The nanobody covered a largely helical surface of its target, where aromatic and aliphatic side chains lay among acidic ones. The target was a translation initiation factor IF-2 N-terminal domain-containing protein from Actinomycetes, possibly a single domain of it. Binding was never measured, and every structure and effect described here was computed by a predictive model.

Target sequence: MYAISTAAEILGVTPSALEAALERGETIATLTEACGLDLDHMTESLVNAEVPDIEALAMIAGFDSDEIAQFGAEVRQYVTSFIHDGEQAANRRFDGPVLAAA

Starting nanobody sequence: QWQLVESGGGLVQAGGSLRLSCTASGFTMSPDAMGWYRQTAGNEREWVAFIFFSGNTLYADSVKGRFTISRDNAKNTVYLQMNSLKPEDTAVYYCATSQILMGAELSWGQGTPVTVSS

Backbone model:
């Protein structure tokens, strides 16, 4: 994941070390603050690492401009949740009903 | 790498219903979006519906109000409930992910054929 690699670079650790910390229940937010680094800069760095790629994928897949923007916004929301709450909290937002009305 | 397995296709009469399922595996990260494409003979795949990690959804205009996408993250499974089926819905249906943040490529499943007879 580009976000893991980007965060590890900013924190000055290997991606494997960061993944291990996340598995122990630490978050990118707490690690960033513990290192005395700017959390807003971390957040925007991760968003900028991911959003252009998902938007390009959506364009290739045939989505229109409003839909492409929605893919970008959803990735920003996911990255932000991941930074503050870790992977499990971000994933819980998909735990809606098995069938949902559109 | 995500592996995708679609199921639930078949033959159904117009006005009928089917429920498609897609299970994804390869669990380093949850995908940020999962969805469905369909392909008729001689045409490019067209997107049908997507569900994001937020629970927000997108539908193609041709299926709005008839199809409902949902997701069970505990099972890493996406469902497509297809109601009020029309012969125009006849296609091979493919599950897809947006390839979570590391891949930037769609991964196609094997496909599940749906035939809607008039």
């Amino acid at each position: 994941m580009y976000a893991i690699s980007t965060a590890a670079e900013i924190l000055g650790v290997t991606p494997s070390a960061l993944e291990a910390a996340l598995e122990r229940g630490e978050t990118i937010a707490t690690l960033t603050e513990a290192c005395g680094l700017d959390l807003d800069h971390m957040t925007e760095s991760l968003v900028n690492a991911e959003v252009p790629d998902i938007e390009a994928l959506a364009m290739i897949a045939g989505f229109d401009s409003d839909e492409i923007a929605q893919f970008g916004a959803e990735v920003r929301q996911y990255v932000t949740s991941f930074i503050h709450d870790g992977e499990q909290a971000a994933n819980r937002r998909f735990d809606g009903p098995v069938l949902a009305a559109a | 790498q995500w592996q995708l397995v679609e199921s639930g296709g078949g033959l159904v009469q117009a006005g009928g219903s089917l429920r498609l399922s897609c299970t994804a595996s390869g669990f380093t990260m949850s995908p940020d979006a999962m969805g469905w494409y369909r392909q008729t003979a001689g045409n490019e795949r067209e997107w049908v519906a997507f569900i994001f990690f937020s629970g927000n959804t997108l539908y193609a205009d041709s299926v709005k109000g008839r199809f409902t996408i949902s997701r069970d993250n505990a099972k890493n499974t996406v469902y497509l409930q297809m109601n009020s089926l029309k012969p125009e819905d006849t296609a091979v249906y493919y599950c897809a992910t947006s390839q979570i943040l590391m891949g930037a490529e769609l991964s196609w499943g094997q496909g599940t054929p749906v035939t809607v007879s008039s």

Residues were numbered sequentially along each chain, without an antibody numbering scheme. The binder met the target through its three variable loops (CDR1 to CDR3) and part of its framework. Each mutant was made from, and compared with, the parent sequence, meaning the best design at that point.

The mutation N56L, in CDR2, gave weaker predicted binding. Binder Asn56 had formed a hydrogen bond with target Glu74, which a leucine side chain cannot do, and the mutant could not be placed reliably on the target. Losing a polar partner for the carboxylate was the likely cause.

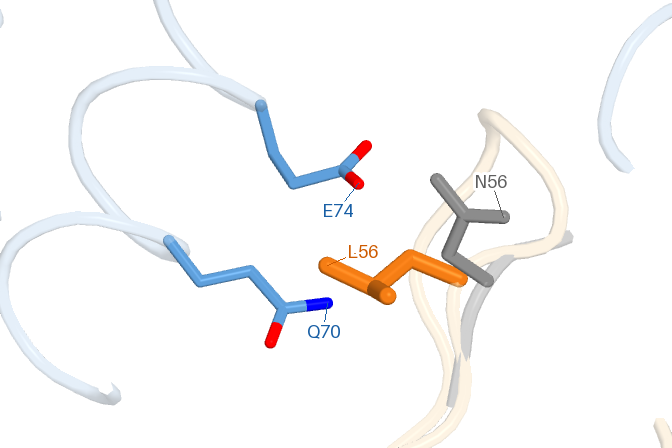
N56L overlaid on the parent pose near target Gln70 and Glu74, with the old side chain in gray, the new one in orange and target residues in blue. Only one of the repeated predictions is pictured each time, with dashes for its possible hydrogen bonds; the text counts only contacts that most of the models share.

For S54R, in the same loop, the predicted effect was negative. Binder Ser54 had also hydrogen-bonded to target Glu74, and with arginine no dependable binding mode emerged. Although arginine can pair with glutamate, it was probably too long for a site that serine already reached.

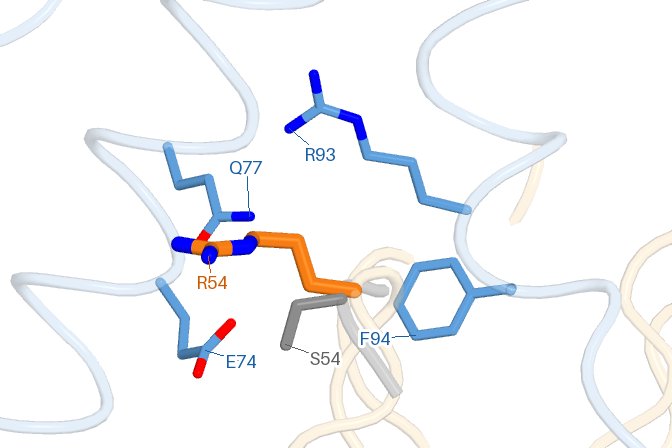
S54R overlaid on the parent pose, with target Glu74, Gln77, Arg93 and Phe94.

I100V, in CDR3, was expected to enhance affinity. Binder Ile100 had made no consistent contact, whereas valine rested against target Glu50, Val75 and Tyr78, and binder Ala104 gained a contact with target Ile54. Being one carbon smaller, valine may have let the loop settle closer to the helices. This mutant became the parent sequence.

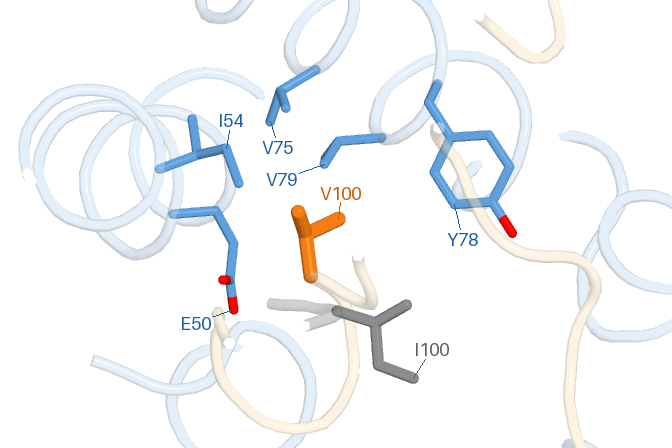
I100V with target Glu50, Ile54, Val75, Tyr78 and Val79.

Predicted binding was weaker with S30E, in CDR1. The backbone of binder Ser30 had hydrogen-bonded to target Tyr78, a residue that glutamate only grazed. The binder shifted: its Leu101 and Met102 found new hydrophobic contacts, but Val100 left target Glu50 and Val75, and framework Tyr37 left target Ala61. The longer, charged side chain apparently did not fit the original arrangement.

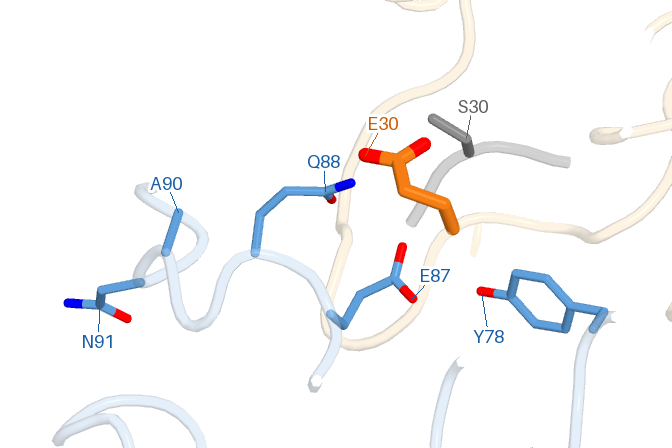
S30E with target Tyr78, Glu87, Gln88, Ala90 and Asn91.

The CDR2 mutation L58N was expected to reduce affinity sharply. Binder Leu58 had lain against target Phe63, Glu67, Gln70 and Phe71, and the mutant yielded no trustworthy complex. Asparagine is close to leucine in size but polar, which suggested that the two target rings needed a nonpolar neighbor.

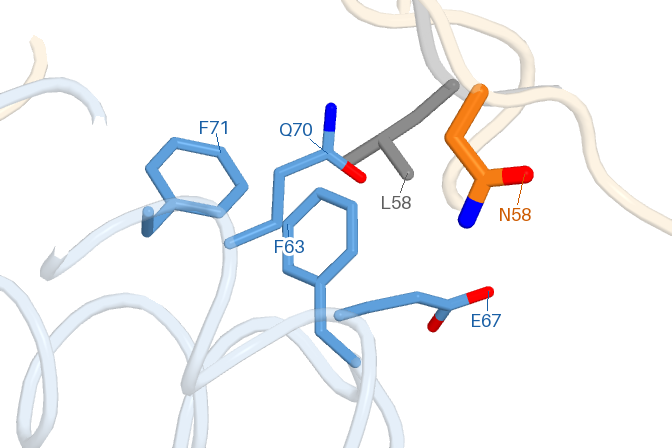
L58N overlaid on the parent pose, with target Phe63, Glu67, Gln70 and Phe71.

F53L, also in CDR2, had a strongly negative predicted effect. In the parent sequence, binder Phe53 packed against target Tyr78; with leucine, the placement of the binder became uncertain. Hydrophobic character alone seemed insufficient here, perhaps because leucine lacks the reach and flat face of a ring.

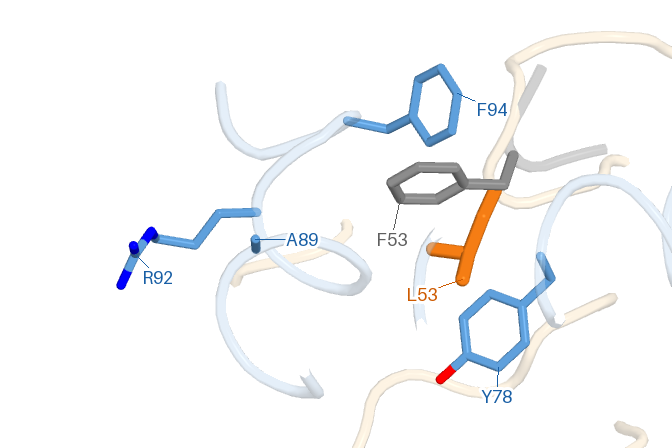
F53L with target Tyr78, Ala89, Arg92 and Phe94.

In CDR3, A104R was expected to hurt. Binder Ala104 had sat against target Asp53 and Ile54. Arginine formed no salt bridge with that aspartate, and instead packed against and hydrogen-bonded to target Tyr2. The binder moved, bringing its Leu101 and Met102 onto target Leu57 but pulling Val100 off target Glu50, Val75 and Tyr78. The new contacts apparently did not repay that loss.

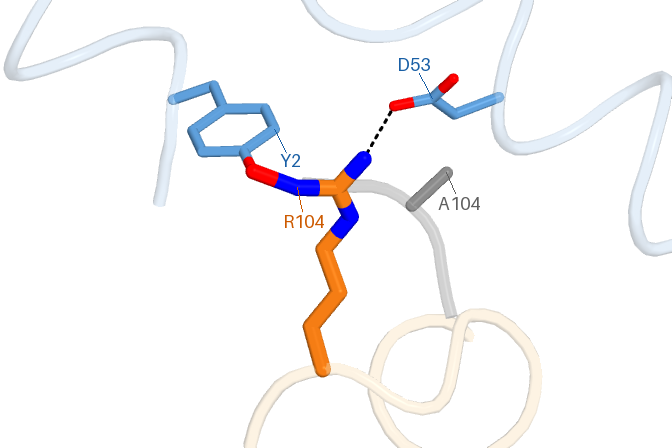
A104R with target Tyr2 and Asp53, the parent binder overlaid on the mutant pose.

Predicted binding was much weaker for the CDR2 mutant F52L. Binder Phe52 had spanned target Gln70, Phe71 and Glu74, and its replacement left the complex poorly defined. The smaller leucine probably could not cover the same turn of helix.

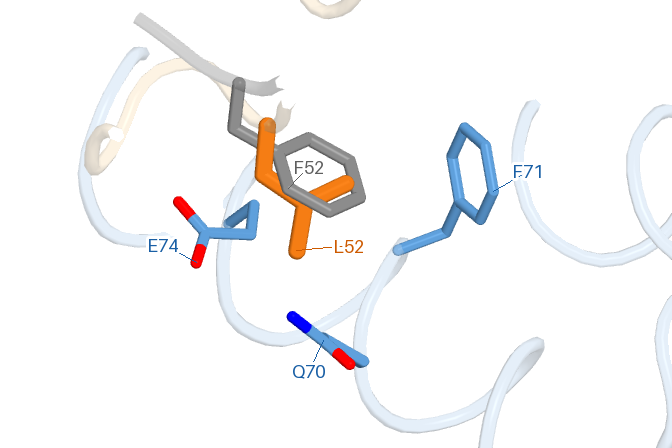
F52L overlaid on the parent pose, with target Gln70, Phe71 and Glu74.

L58Y was expected to reduce affinity. Of the leucine's target partners, Phe63, Glu67, Gln70 and Phe71, tyrosine kept only Phe71, while adding a hydrogen bond to Glu74. In the altered pose, binder Trp47, Phe52 and Val100 lost contacts, and binder Asp32 reached target Ile54 but came close to the like charge of target Glu50. Tyrosine was less damaging than asparagine, yet both results pointed to a site suited to a medium-sized, nonpolar side chain.

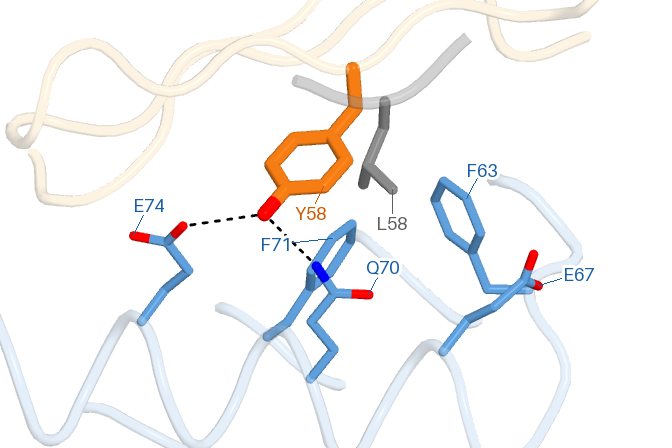
L58Y with target Phe63, Glu67, Gln70, Phe71 and Glu74.

The predicted effect of M102L, in CDR3, was negative. Binder Met102 had only brushed target Tyr2 and Glu19, and leucine made no lasting contact. Binder Ala104 also lost its contact with target Ile54, hinting at a change in the loop, although these small differences did not fully explain the result.

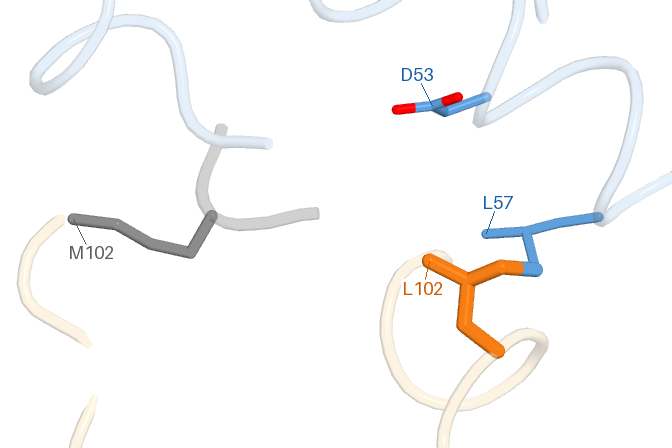
M102L with target Asp53 and Leu57, the parent binder overlaid on the mutant pose.

D32R, in CDR1, made predicted binding far weaker. Binder Asp32 had packed against target Tyr78, and the arginine mutant had no well-supported position on the target. A long, positively charged side chain may have been hard to accommodate beside target Val75 and Tyr78.

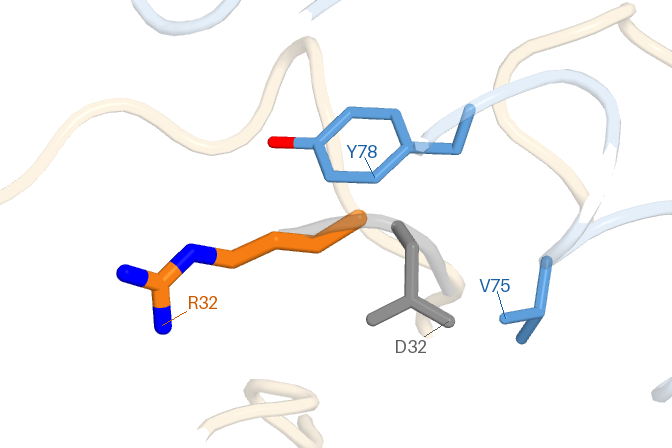
D32R overlaid on the parent pose, with target Val75 and Tyr78.

S30G was expected to hurt considerably. The backbone hydrogen bond from binder Ser30 to target Tyr78 disappeared and the pose changed. Binder Pro31 now met Tyr78, but Met29, Asp32 and Tyr37 lost their packing against target Phe82, Tyr78 and Ala61, respectively. Since glutamate had also lost this bond, serine may have held CDR1 in a shape that neither a larger nor a more flexible residue preserved.

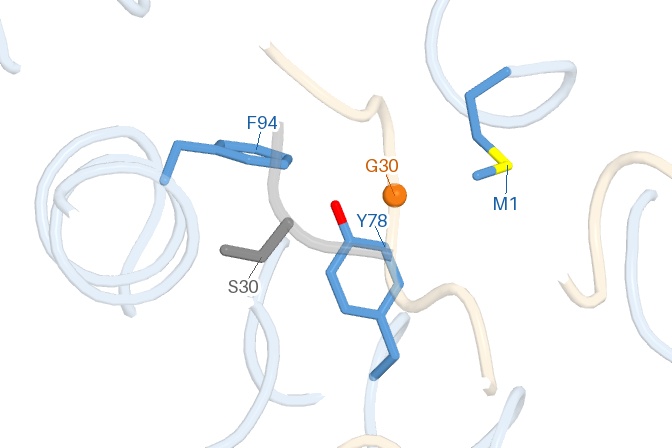
S30G with target Met1, Tyr78 and Phe94, the parent binder overlaid on the mutant pose.

With F50S, in CDR2, the predicted effect was large and negative. Binder Phe50 had formed an aromatic cluster with target Phe63 and Phe71, and the mutant gave no convincing complex. A small, polar serine presumably left a gap in this hydrophobic patch.

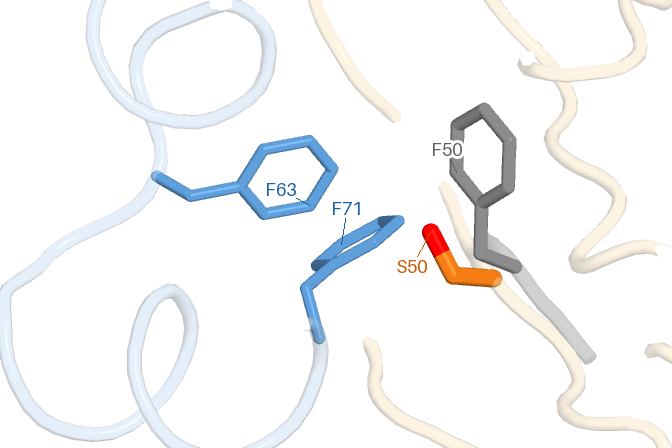
F50S overlaid on the parent pose, with target Phe63 and Phe71.

S54K was expected to reduce affinity greatly. The mutation removed the serine hydroxyl that bonded to target Glu74, and the binder's orientation was no longer clear. Together with the arginine result, this suggested that a short hydrogen-bond donor mattered more here than a complementary charge.

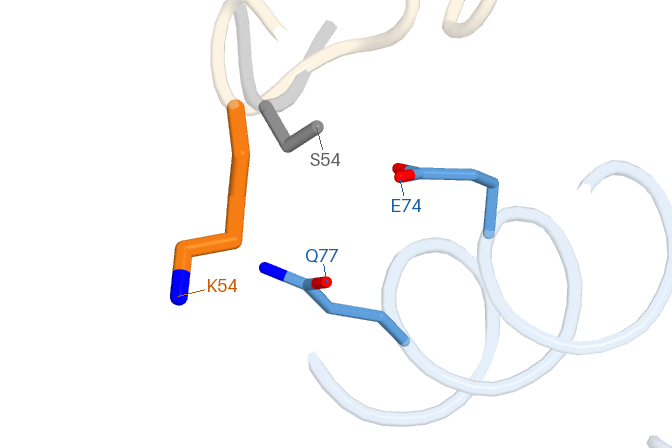
S54K overlaid on the parent pose, with target Glu74 and Gln77.

The CDR3 mutation S98F gave stronger predicted binding. Binder Ser98 had scarcely reached target Ile54, whereas phenylalanine packed against Ile54, Leu57, Ala58, Phe63 and Phe71. Hydrogen bonds appeared between binder Tyr37 and the backbone of target Ala61, and between the backbone of binder Leu101 and target Glu50, although binder Phe50 lost touch with target Phe71. The ring appeared to fill a hydrophobic hollow that serine had left empty. S98F joined I100V in the parent sequence.

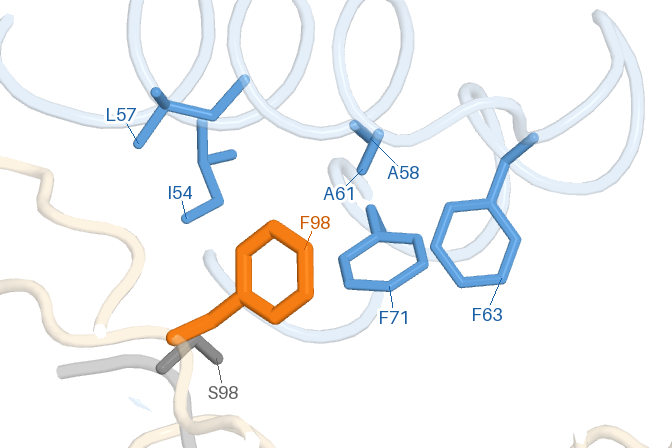
S98F with target Ile54, Leu57, Ala58, Ala61, Phe63 and Phe71.

For D32F, the predicted effect was positive. In the updated parent sequence, binder Asp32 made only glancing contact with target Glu74, Val75 and Tyr78. Phenylalanine packed against these residues and also against Ile54 and Phe71. As the pose adjusted, binder Phe53, Phe98 and Met102 gained target Ser81, Ala61 and Glu19, respectively, while Tyr37 and Val100 gave up some packing. Because arginine had fared badly here, the benefit probably came from adding a nonpolar ring and not simply from removing a negative charge. The mutation was carried forward.

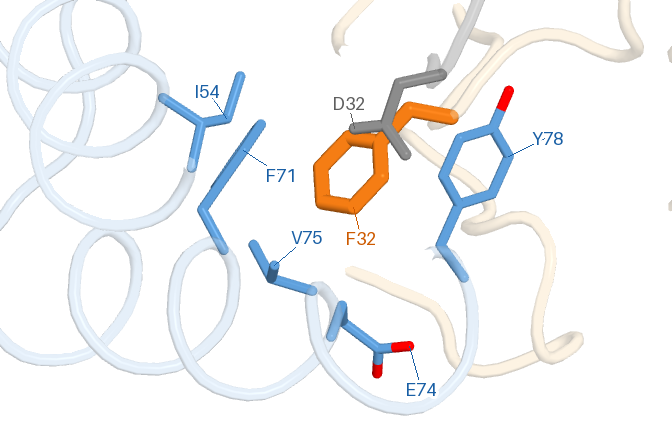
D32F with target Ile54, Phe71, Glu74, Val75 and Tyr78.

L101P, in CDR3, was expected to hurt. Proline retained the leucine's main-chain hydrogen bonds with target Ala3 and Ile4 and its packing against Tyr78 and Phe82, but lost the backbone hydrogen bond to target Glu50. Proline has no amide hydrogen to donate, which plausibly accounted for the difference.

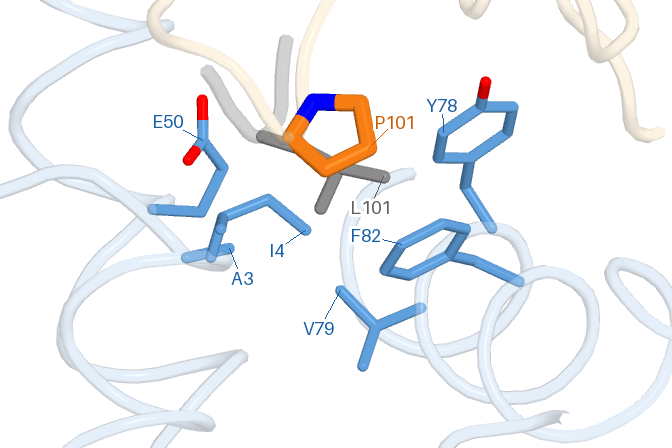
L101P with target Ala3, Ile4, Glu50, Tyr78, Val79 and Phe82.

Predicted binding was essentially unchanged by F53Y. Tyrosine lay against target Tyr78 and Ser81 as phenylalanine had, and a shift in pose brought binder Met29 onto Ser81 as well. Set beside the leucine result, this implied that the ring mattered and the hydroxyl added little. The parent sequence kept Phe53.

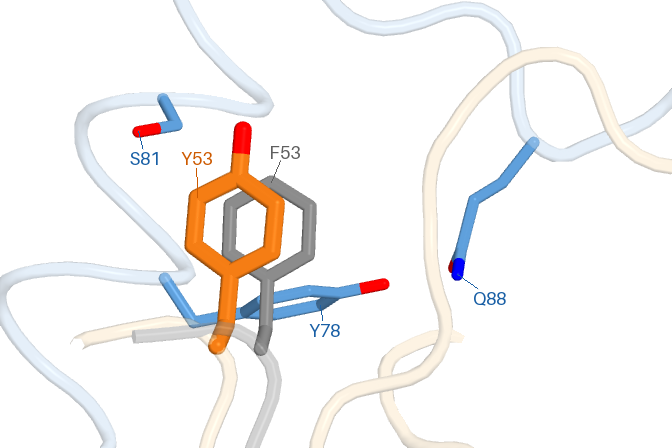
F53Y with target Tyr78, Ser81 and Gln88.

G103T, in CDR3, led to weaker predicted binding. Binder Gly103 had only skimmed target Tyr2, and threonine packed against it, but the binder moved and its Ala104 lost target Ile54. A branched side chain may have restricted a loop conformation that glycine allowed.

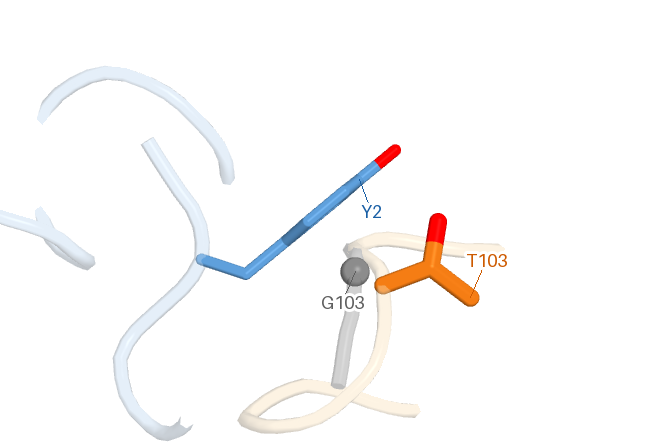
G103T with target Tyr2.

The best design overall combined I100V, S98F and D32F. Its predicted binding was far stronger than that of the starting nanobody, and its interface was modelled with confidence.

Final nanobody sequence: QWQLVESGGGLVQAGGSLRLSCTASGFTMSPFAMGWYRQTAGNEREWVAFIFFSGNTLYADSVKGRFTISRDNAKNTVYLQMNSLKPEDTAVYYCATFQVLMGAELSWGQGTPVTVSS

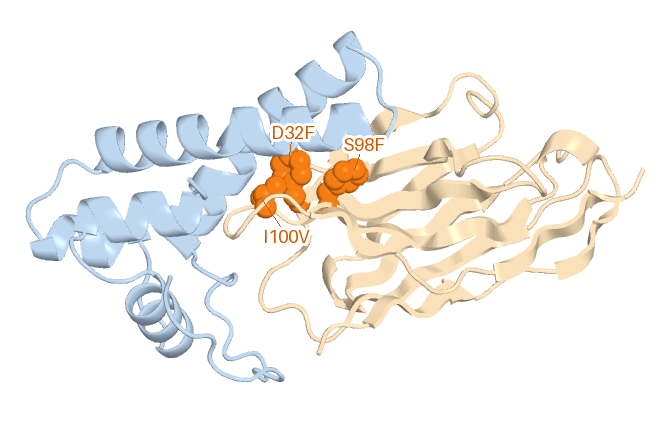
The final complex, with the target in pale blue, the binder in pale orange and the side chains changed by D32F, S98F and I100V as orange spheres.

The predictions favored a binder that covered the hydrophobic face formed by target Ile54, Leu57, Phe63, Phe71, Val75 and Tyr78 with closely fitting nonpolar side chains. Aromatic rings at binder positions 32, 50, 52, 53 and 98 carried much of this interface, with phenylalanine and tyrosine about equal at 53. Leucine was preferred at 58, and valine over isoleucine at 100. Among polar contacts, the predictions favored short hydrogen-bonding side chains at binder positions 54 and 56 facing target Glu74, a free backbone amide at 101 for target Glu50, and serine at 30 beside target Tyr78. They also favored keeping binder Met102, Gly103 and Ala104.

The changes to avoid, according to the predictions, were trading interface rings for smaller side chains, putting polar groups against the target's phenylalanines, and placing long basic residues at binder positions 32, 54 or 104, despite the acidic target residues nearby. A new local contact was generally not expected to help when it came at the cost of established packing across the interface.